# Design review: a minibinder for a bacterial esterase

The target is a bacterial esterase.

Target sequence: MIENEYRFLRRVQFHETDVMGVVHHVNYLKYFEEARVDWLRWAGLESTHFPQADRMLAVLHSQVFHDGPSRFGDELEIRLQTRVLRLKIEFQYVIYKKPENQVIARGSTLHVLLDGDLKPCRPEKRFIDFVEKQKWIETLL

Starting binder: DRVIDFPFYIGGEDVKEDDDGVIEFKINNYTVYVMEDDDDDDDDDDDYLVVIKDDDGDIRVKLVSLDDLEKLLKELLQ

Backbone model:
Amino acid sequence: MIENEYRFLRRVQFHETDVMGVVHHVNYLKYFEEARVDWLRWAGLESTHFPQADRMLAVLHSQVFHDGPSRFGDELEIRLQTRVLRLKIEFQYVIYKKPENQVIARGSTLHVLLDGDLKPCRPEKRFIDFVEKQKWIETLL
Amino acid sequence: DRVIDFPFYIGGEDVKEDDDGVIEFKINNYTVYVMEDDDDDDDDDDDYLVVIKDDDGDIRVKLVSLDDLEKLLKELLQ
């Protein structure tokens, strides 16, 4: 289990499910994005890494492991951890179905930063300092 | 410094390097940014972060080896 304070709660919406009421697999990437964007706001880093803040996280790749289904109306808790790997920023995610805390999805996204001219840039010191204070669990995925 | 010499080797134009080590140059109608992803702690070959911007404002973002960087840039010359 990720041991930082961040939790993102959301409920599965009807439009996210197929005719069987099961969440279509592409939506887990959108849930990762929702949590990632909210994490930036929670951490006070949104002014540095949002489109309106003249910075952009470009996605290099994404990965999802599907451990179980989720259905319309399920309450999901998304936890994530973040690290900086020189120019790269990695997020790792675990999605739990409440109240059982059953893991239904895990995954990762890998990013680089671009500025307003779409030029590569390094993560700022404030971002790095915040991320390096968080515990990183090597075996999460 | 290998990154600095690369655009001249394959004919890039209007070469610039900023204080962060990002090399900017032009090939035909493309603007190319290259930044070396140096790994001081790792024994793997260095990768290069490449952003290619065309006239329409569309971009490609890639992390590639030096050999793949050369192939990519040669493709842009055609």
């Amino acid at each position: 289990m990720i041991e930082n304070e961040y939790r993102f709660l959301r409920r599965v919406q009807f439009h996210e499910t197929d005719v069987m009421g099961v969440v279509h697999h592409v939506n887990y990437l959108k849930y990762f994005e929702e949590a990632r964007v909210d994490w930036l706001r929670w951490a006070g880093l949104e002014s540095t890494h949002f489109p309106q803040a003249d910075r952009m996280l470009a996605v290099l790749h994404s990965q999802v492991f599907h451990d179980g289904p989720s259905r319309f109306g399920d309450e999901l808790e998304i936890r994530l951890q973040t690290r900086v790997l020189r120019l790269k920023i990695e997020f790792q995610y675990v999605i739990y179905k409440k109240p059982e805390n059953q893991v239904i999805a895990r995954g990762s996204t890998l990013h680089v930063l671009l500025d307003g001219d779409l030029k590569p840039c390094r993560p700022e010191k404030r971002f790095i300092d915040f991320v390096e204070k968080q515990k990183w669990i090597e075996t999460l995925l | 410094d290998r990154v600095i010499d690369f655009p001249f080797y394959i004919g890039g134009e209007d070469v610039k390097e900023d204080d962060d080590g990002v090399i900017e140059f032009k090939i035909n109608n493309y603007t190319v940014y290259v930044m070396e992803d140096d790994d001081d702690d790792d024994d793997d070959d260095d990768d290069y972060l490449v952003v290619i911007k065309d006239d329409d404002g569309d971009i490609r973002v890639k992390l590639v080896s030096l050999d793949d960087l050369e192939k990519l840039l040669k493709e842009l010359l055609q």

Nothing here is measured in a lab: every structure and every effect is a computed prediction.

## 1. E24->S, Y33->H and D68->E

The model says that E24->S, Y33->H and D68->E together strengthen the interface relative to the starting binder, the initial reference.

Only binder position 33, on strand 3, is in steady contact with the target. Tyrosine there lies against the target's loop residues K119 and P120, and the smaller histidine ring keeps both partners. Positions 24, on strand 2, and 68, on helix 2, make no lasting contact before or after. The contacts do not explain the gain, and no single substitution can take the credit. This mutant becomes the reference.

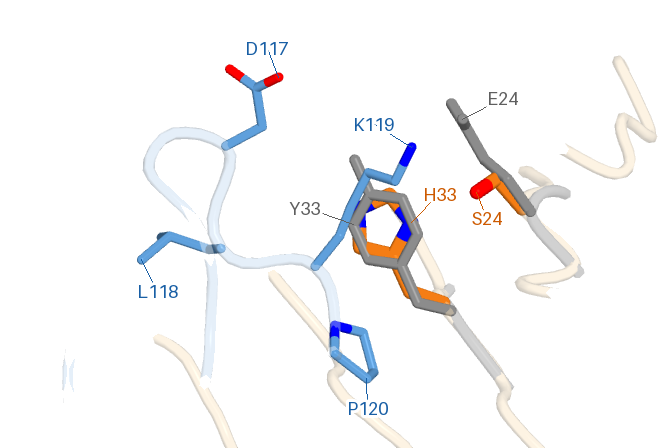
Y33->H and E24->S, with old side chains in gray, new ones in orange, and target residues D117, L118, K119 and P120 in blue. In every panel, a dashed line is a polar contact in that particular model; the text follows the consensus of the predictions, so the two can differ.

## 2. D39->A and V61->L

As long as D39->A and V61->L are included, the binder is predicted to track the reference closely.

The binder's loop residue D39 rests against target R86 and forms a salt bridge with it, whereas alanine has no charge and hardly reaches it. On strand 5, V61 meets target A58, and the longer leucine adds L60 and V112. Binder D37 also gains a hydrogen bond to the backbone of target L87, while binder L49 loses touch with that residue. The gains may offset the losses, or both may matter little. Neither substitution is kept.

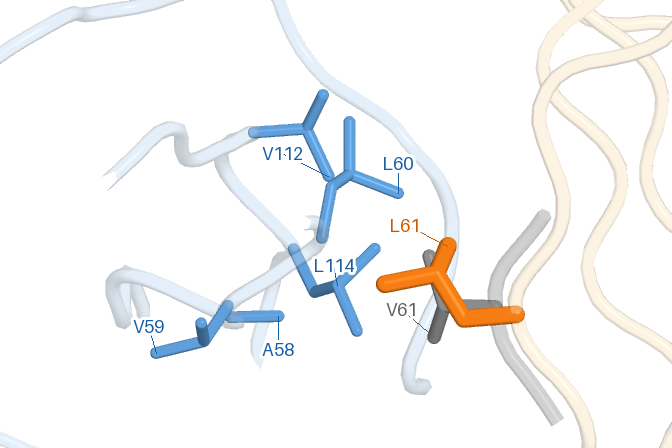
V61->L with target residues A58, V59, L60, V112 and L114.

## 3. E36->I and V61->I

There is reason to expect that E36->I and V61->I make binding neither stronger nor weaker than in the reference.

Isoleucine at binder position 61 trades target A58 for L60 and L114, staying on the hydrophobic surface of the target's strands. On binder strand 3, E36 only grazes target L87, and I36 only grazes L87 and R122. Position 61 appears to accept several aliphatic side chains without a clear preference. The reference stands.

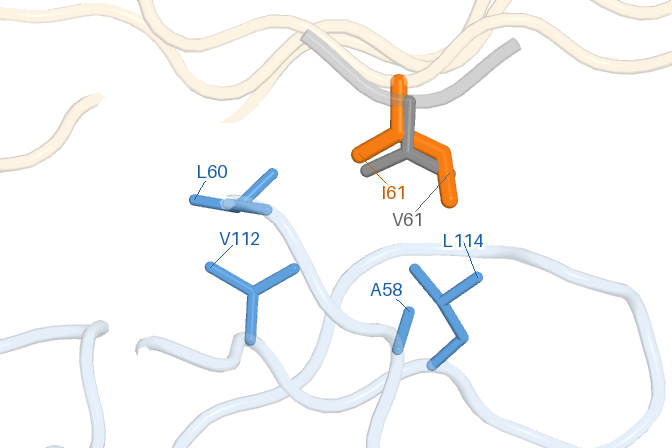
V61->I with target residues A58, L60, V112 and L114.

## 4. D18->E and L49->K

The model says that D18->E with L49->K greatly weakens the interface.

In the reference, D18 on binder strand 1 forms a salt bridge with target K119, and L49 on strand 4 sits among target L87, V112 and P120. The mutant cannot be placed reliably on the target, so its contacts are unknown. The likeliest cause is the cost of burying a charged lysine in that hydrophobic patch, since D18->E preserves its charge, but the two are not tested apart. Both are dropped.

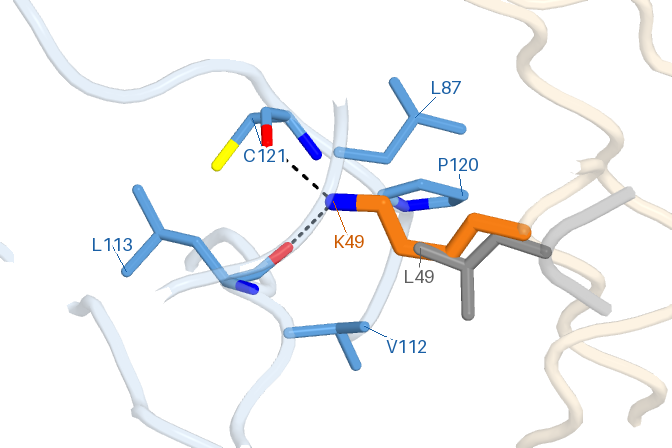
L49->K with target residues L87, V112, L113, P120 and C121.

## 5. E36->R and K53->R

With E36->R and K53->R included, the binder is expected to perform much like the reference.

Both positions stay at the fringe of the interface. Binder R36 brushes target L87 and R122, where glutamate brushes only L87. On strand 4, R53 skims target D117 and L118, where lysine skims only L118. Neither arginine forms a salt bridge to the target, and such light contact may be why even a charge reversal has little effect. The reference is unchanged.

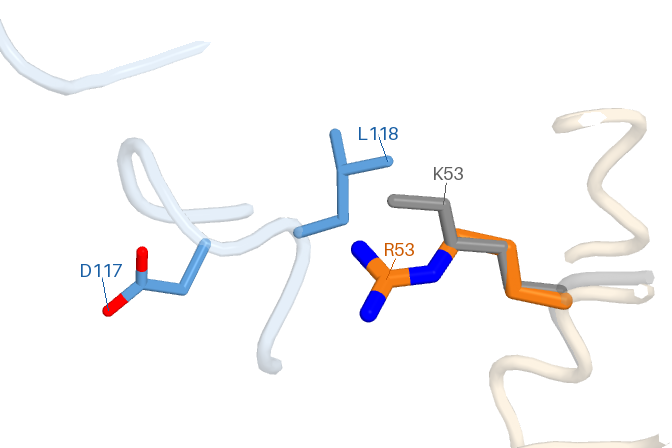
K53->R with target residues D117 and L118.

## 6. M35->L

There is reason to expect that M35->L leaves binding about as strong as before.

M35, on binder strand 3, lies against target L87, P120 and R122. Leucine keeps all three and adds C121, while binder V22 shifts from target K119 to P120. A hydrophobic side chain of similar size seems to do the same job between these two target loops. The reference keeps its methionine.

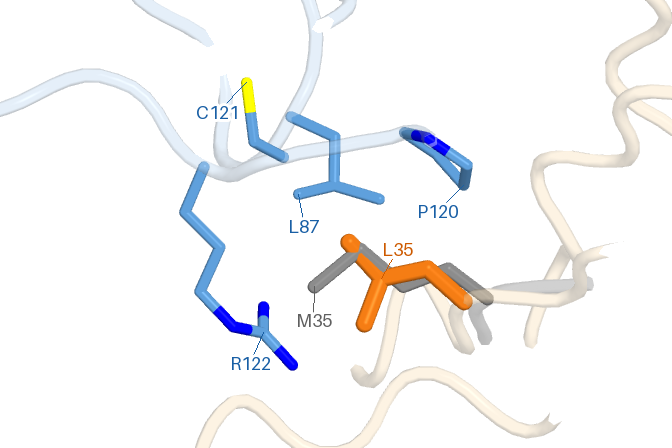
M35->L with target residues L87, P120, C121 and R122.

## 7. E36->D and V51->I

According to the model, E36->D and V51->I weaken the interface severely.

V51, on binder strand 4, rests on target P120, and isoleucine reaches L114 as well. Aspartate at 36 gives up a marginal contact with target L87. Nearby, binder M35 loses target R122 and binder L49 loses target L87. The added bulk at 51 may disturb a close fit, although this pair alone cannot show which substitution is responsible. Neither is carried forward.

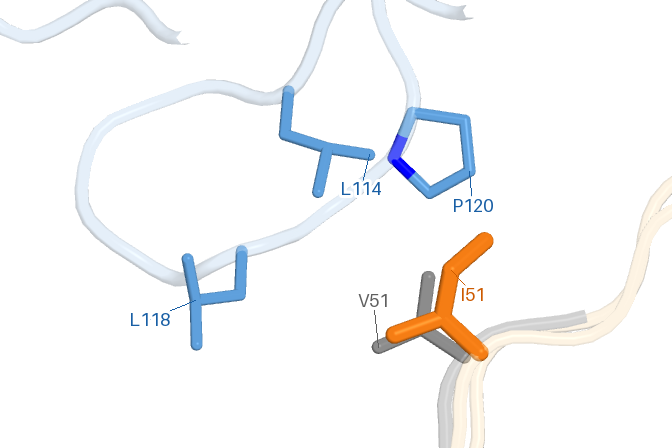
V51->I with target residues L114, L118 and P120.

## 8. V51->L

As long as V51->L is included, the binder is predicted to underperform the reference by a wide margin.

Like isoleucine, leucine keeps target P120 and adds L114. Elsewhere, binder D20 gains a backbone hydrogen bond with target R122, and binder L63 loses target K88. This time the loss belongs to position 51 alone. The space beside target P120 probably suits valine and has little room for more, even if the larger residue is also hydrophobic. V51 stays.

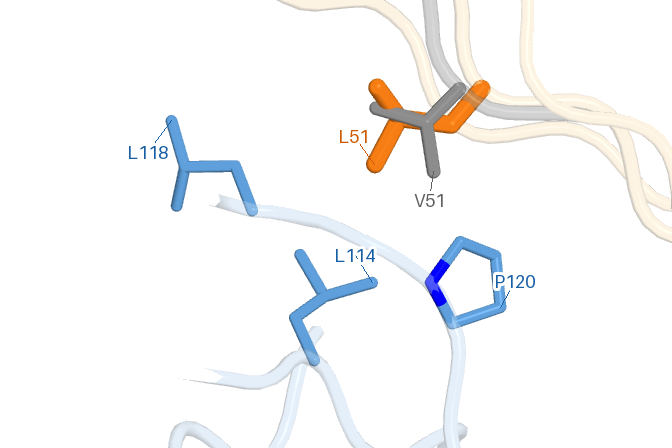
V51->L with target residues L114, L118 and P120.

## 9. L63->Y

There is reason to expect that L63->Y makes binding to the target stronger.

In the reference, L63 on binder strand 5 contacts target K88; its contact with target L60 comes and goes between predictions. Tyrosine engages both. Its broad ring plausibly covers the leucine and the aliphatic stem of the lysine together, with a hydroxyl that tolerates solvent. Binder M35 also picks up target C121, and binder D37 settles against target R86. This mutant becomes the reference.

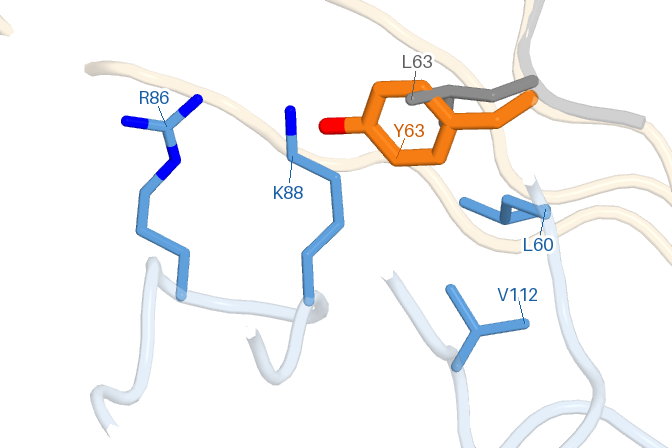
L63->Y with target residues L60, R86, K88 and V112.

## 10. E36->L and D37->F

The model says that E36->L and D37->F sharply weaken the interface.

D37, on binder strand 3, lies against target R86 and L87 and pairs its charge with R86. Phenylalanine forfeits that salt bridge and contacts target L60, L87 and K88, while position 36 remains peripheral. Binder M35 loses target C121 and R122, as binder D20 gains a salt bridge to R122 and H33 a hydrogen bond to the backbone of target D117. These scattered changes suggest a shifted pose. D37->F is the likelier cause, though it is not isolated. Both substitutions are discarded.

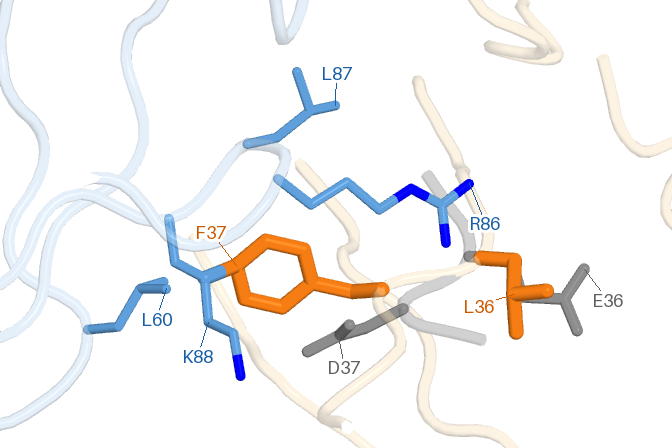
D37->F and E36->L, with the old binder laid onto the new pose, beside target residues L60, R86, L87 and K88.

## 11. P7->A and D20->N

With P7->A and D20->N in place, the binder is predicted to outbind the reference.

Binder position 7, in helix 1, has no stable contact with the target as either residue. Loop position 20 only brushes target R122, whether as aspartate or as neutral asparagine. Alanine generally suits a helix better than proline, so the benefit could come through the binder's own fold, but the contacts offer no explanation. Both substitutions enter the reference.

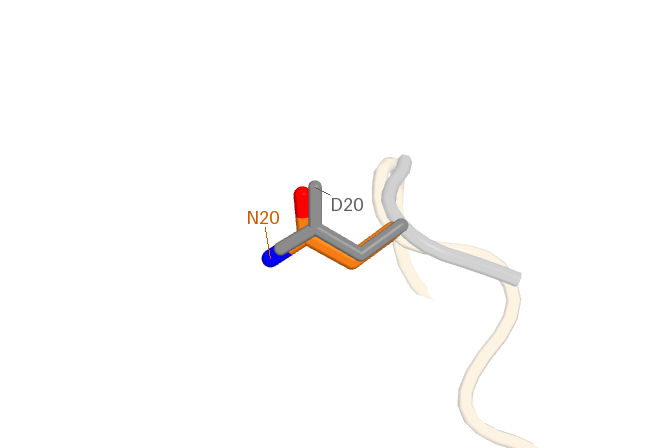
D20->N, with no target residue close enough to be drawn.

## 12. D38->A and Y63->H

There is reason to expect that D38->A and Y63->H make binding weaker.

The binder's loop position 38 keeps its backbone hydrogen bond with target R86, and histidine at 63 still meets target L60 and K88. The differences lie elsewhere: binder H33, D37 and I59 lose their packing against target P120, R86 and L118 respectively, though H33, L49 and K53 gain other contacts. A smaller, more polar ring may cover target L60 less well than tyrosine, but the lost charge at 38 could also matter. The reference keeps D38 and Y63.

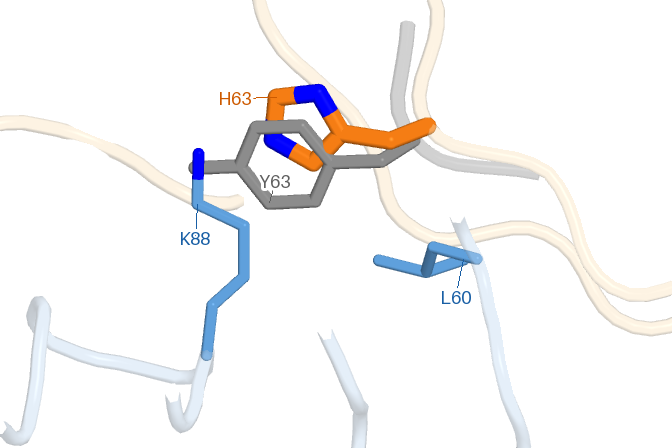
Y63->H with target residues L60 and K88.

## 13. L49->V and K53->I

In the model, L49->V and K53->I strengthen the interface.

Both lie on binder strand 4. L49 contacts target V112 and P120 in the reference, and valine, though smaller, touches L87 too. K53 has no persistent partner here, whereas isoleucine rests against target L118. Binder H33 loses target P120. The strand seems to present a better-matched hydrophobic face, although the share of each substitution is unknown. This mutant becomes the reference.

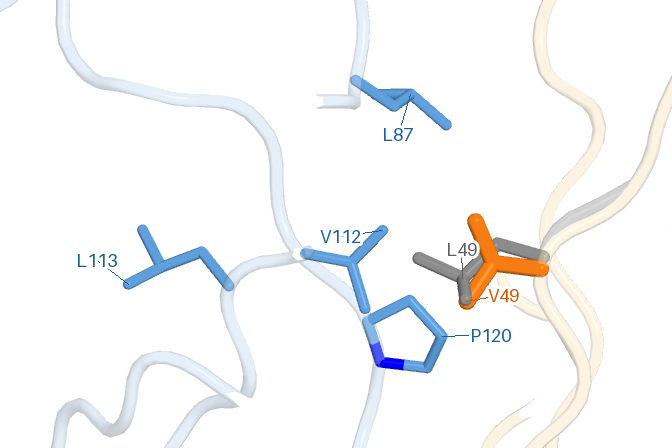
L49->V with target residues L87, V112, L113 and P120.

## 14. M35->Q and V51->I

As long as it carries M35->Q and V51->I, the binder is expected to fall short of the reference.

Glutamine at binder position 35 keeps target L87 and P120 but loses R122, and brings a polar amide to a largely nonpolar spot. V51 already reaches target L114 and P120 in this reference, so isoleucine adds bulk without a new partner. The result agrees with the earlier enlargements at 51, though either substitution could contribute. Neither is kept.

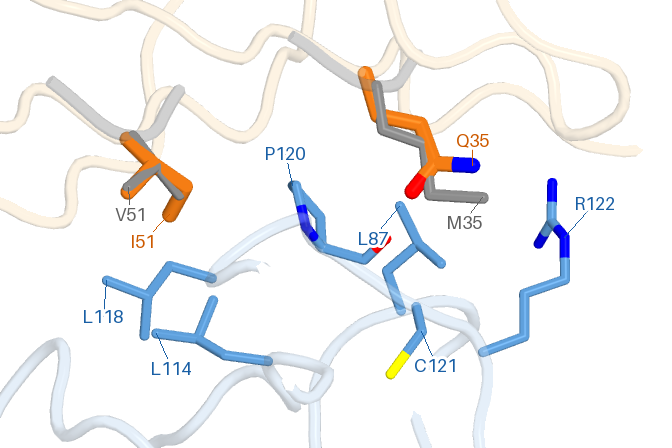
M35->Q and V51->I with target residues L87, L114, L118, P120, C121 and R122.

## 15. K62->F

There is reason to expect that K62->F makes binding neither stronger nor weaker.

Lysine and phenylalanine both make only glancing contact with target L60. Side chains alternate sides along a strand, so with binder positions 61 and 63 facing the target, 62 probably points mostly away, leaving the ring little to cover. The reference stands.

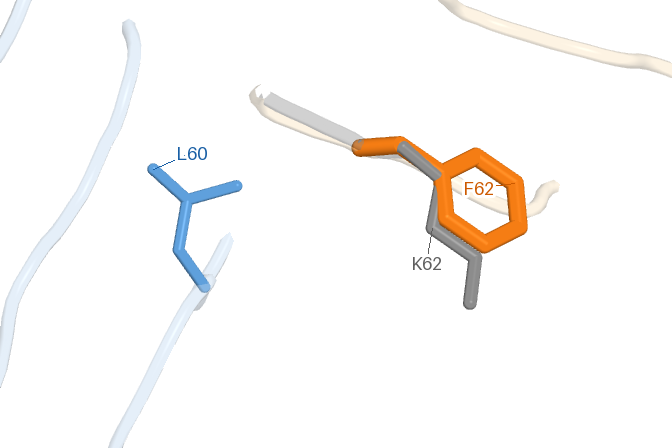
K62->F with target residue L60.

## 16. D39->R

The model says that D39->R leaves the strength of the interface essentially intact.

Binder D39 lies against target R86, and arginine puts a like charge close to that residue. This would ordinarily be unfavorable, but an exposed loop may accommodate it while binder D37 supplies the salt bridge. The tolerance of alanine in mutant 2 also suggests that position 39 contributes little. The substitution is not adopted.

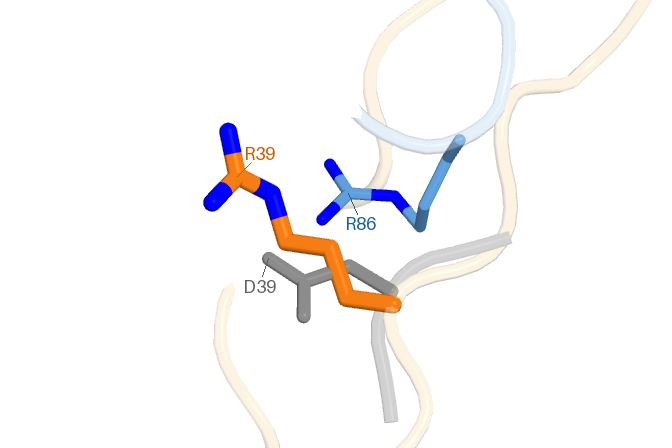
D39->R with target residue R86.

## What this target wants from a binder

The best design is mutant 13, which is predicted to bind far better than the starting binder. It carries P7->A, D20->N, E24->S, Y33->H, L49->V, K53->I, L63->Y and D68->E.

Final binder: DRVIDFAFYIGGEDVKEDDNGVISFKINNYTVHVMEDDDDDDDDDDDYVVVIIDDDGDIRVKYVSLDELEKLLKELLQ

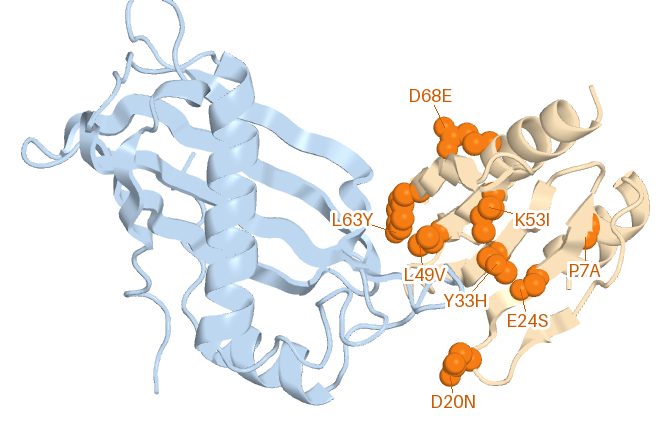
The whole final complex, with the target in pale blue, the binder in pale orange and the side chains that differ from the start as orange spheres.

The predictions favor a closely fitted hydrophobic sheet face over target L87, V112, L114, L118 and P120. On the binder, that means valine at 51, methionine or leucine at 35, and valine at 49 together with isoleucine at 53, which joins I59 against target L118. Position 61 appears to accept valine, leucine or isoleucine. Tyrosine at 63, spanning target L60 and K88, gives the only gain traced to a single substitution.

Around this core, the favored design keeps two salt bridges, binder D37 to target R86 and binder D18 to target K119, though neither is tested alone. Binder positions 39 and 62 look permissive, and 36 tolerates at least isoleucine and arginine.

The predictions disfavor enlarging binder position 51 to leucine or isoleucine. With less certainty, because each comes paired with another substitution, they also argue against a charge at 49, a bulky aromatic in place of D37, a polar residue at 35 and histidine at 63.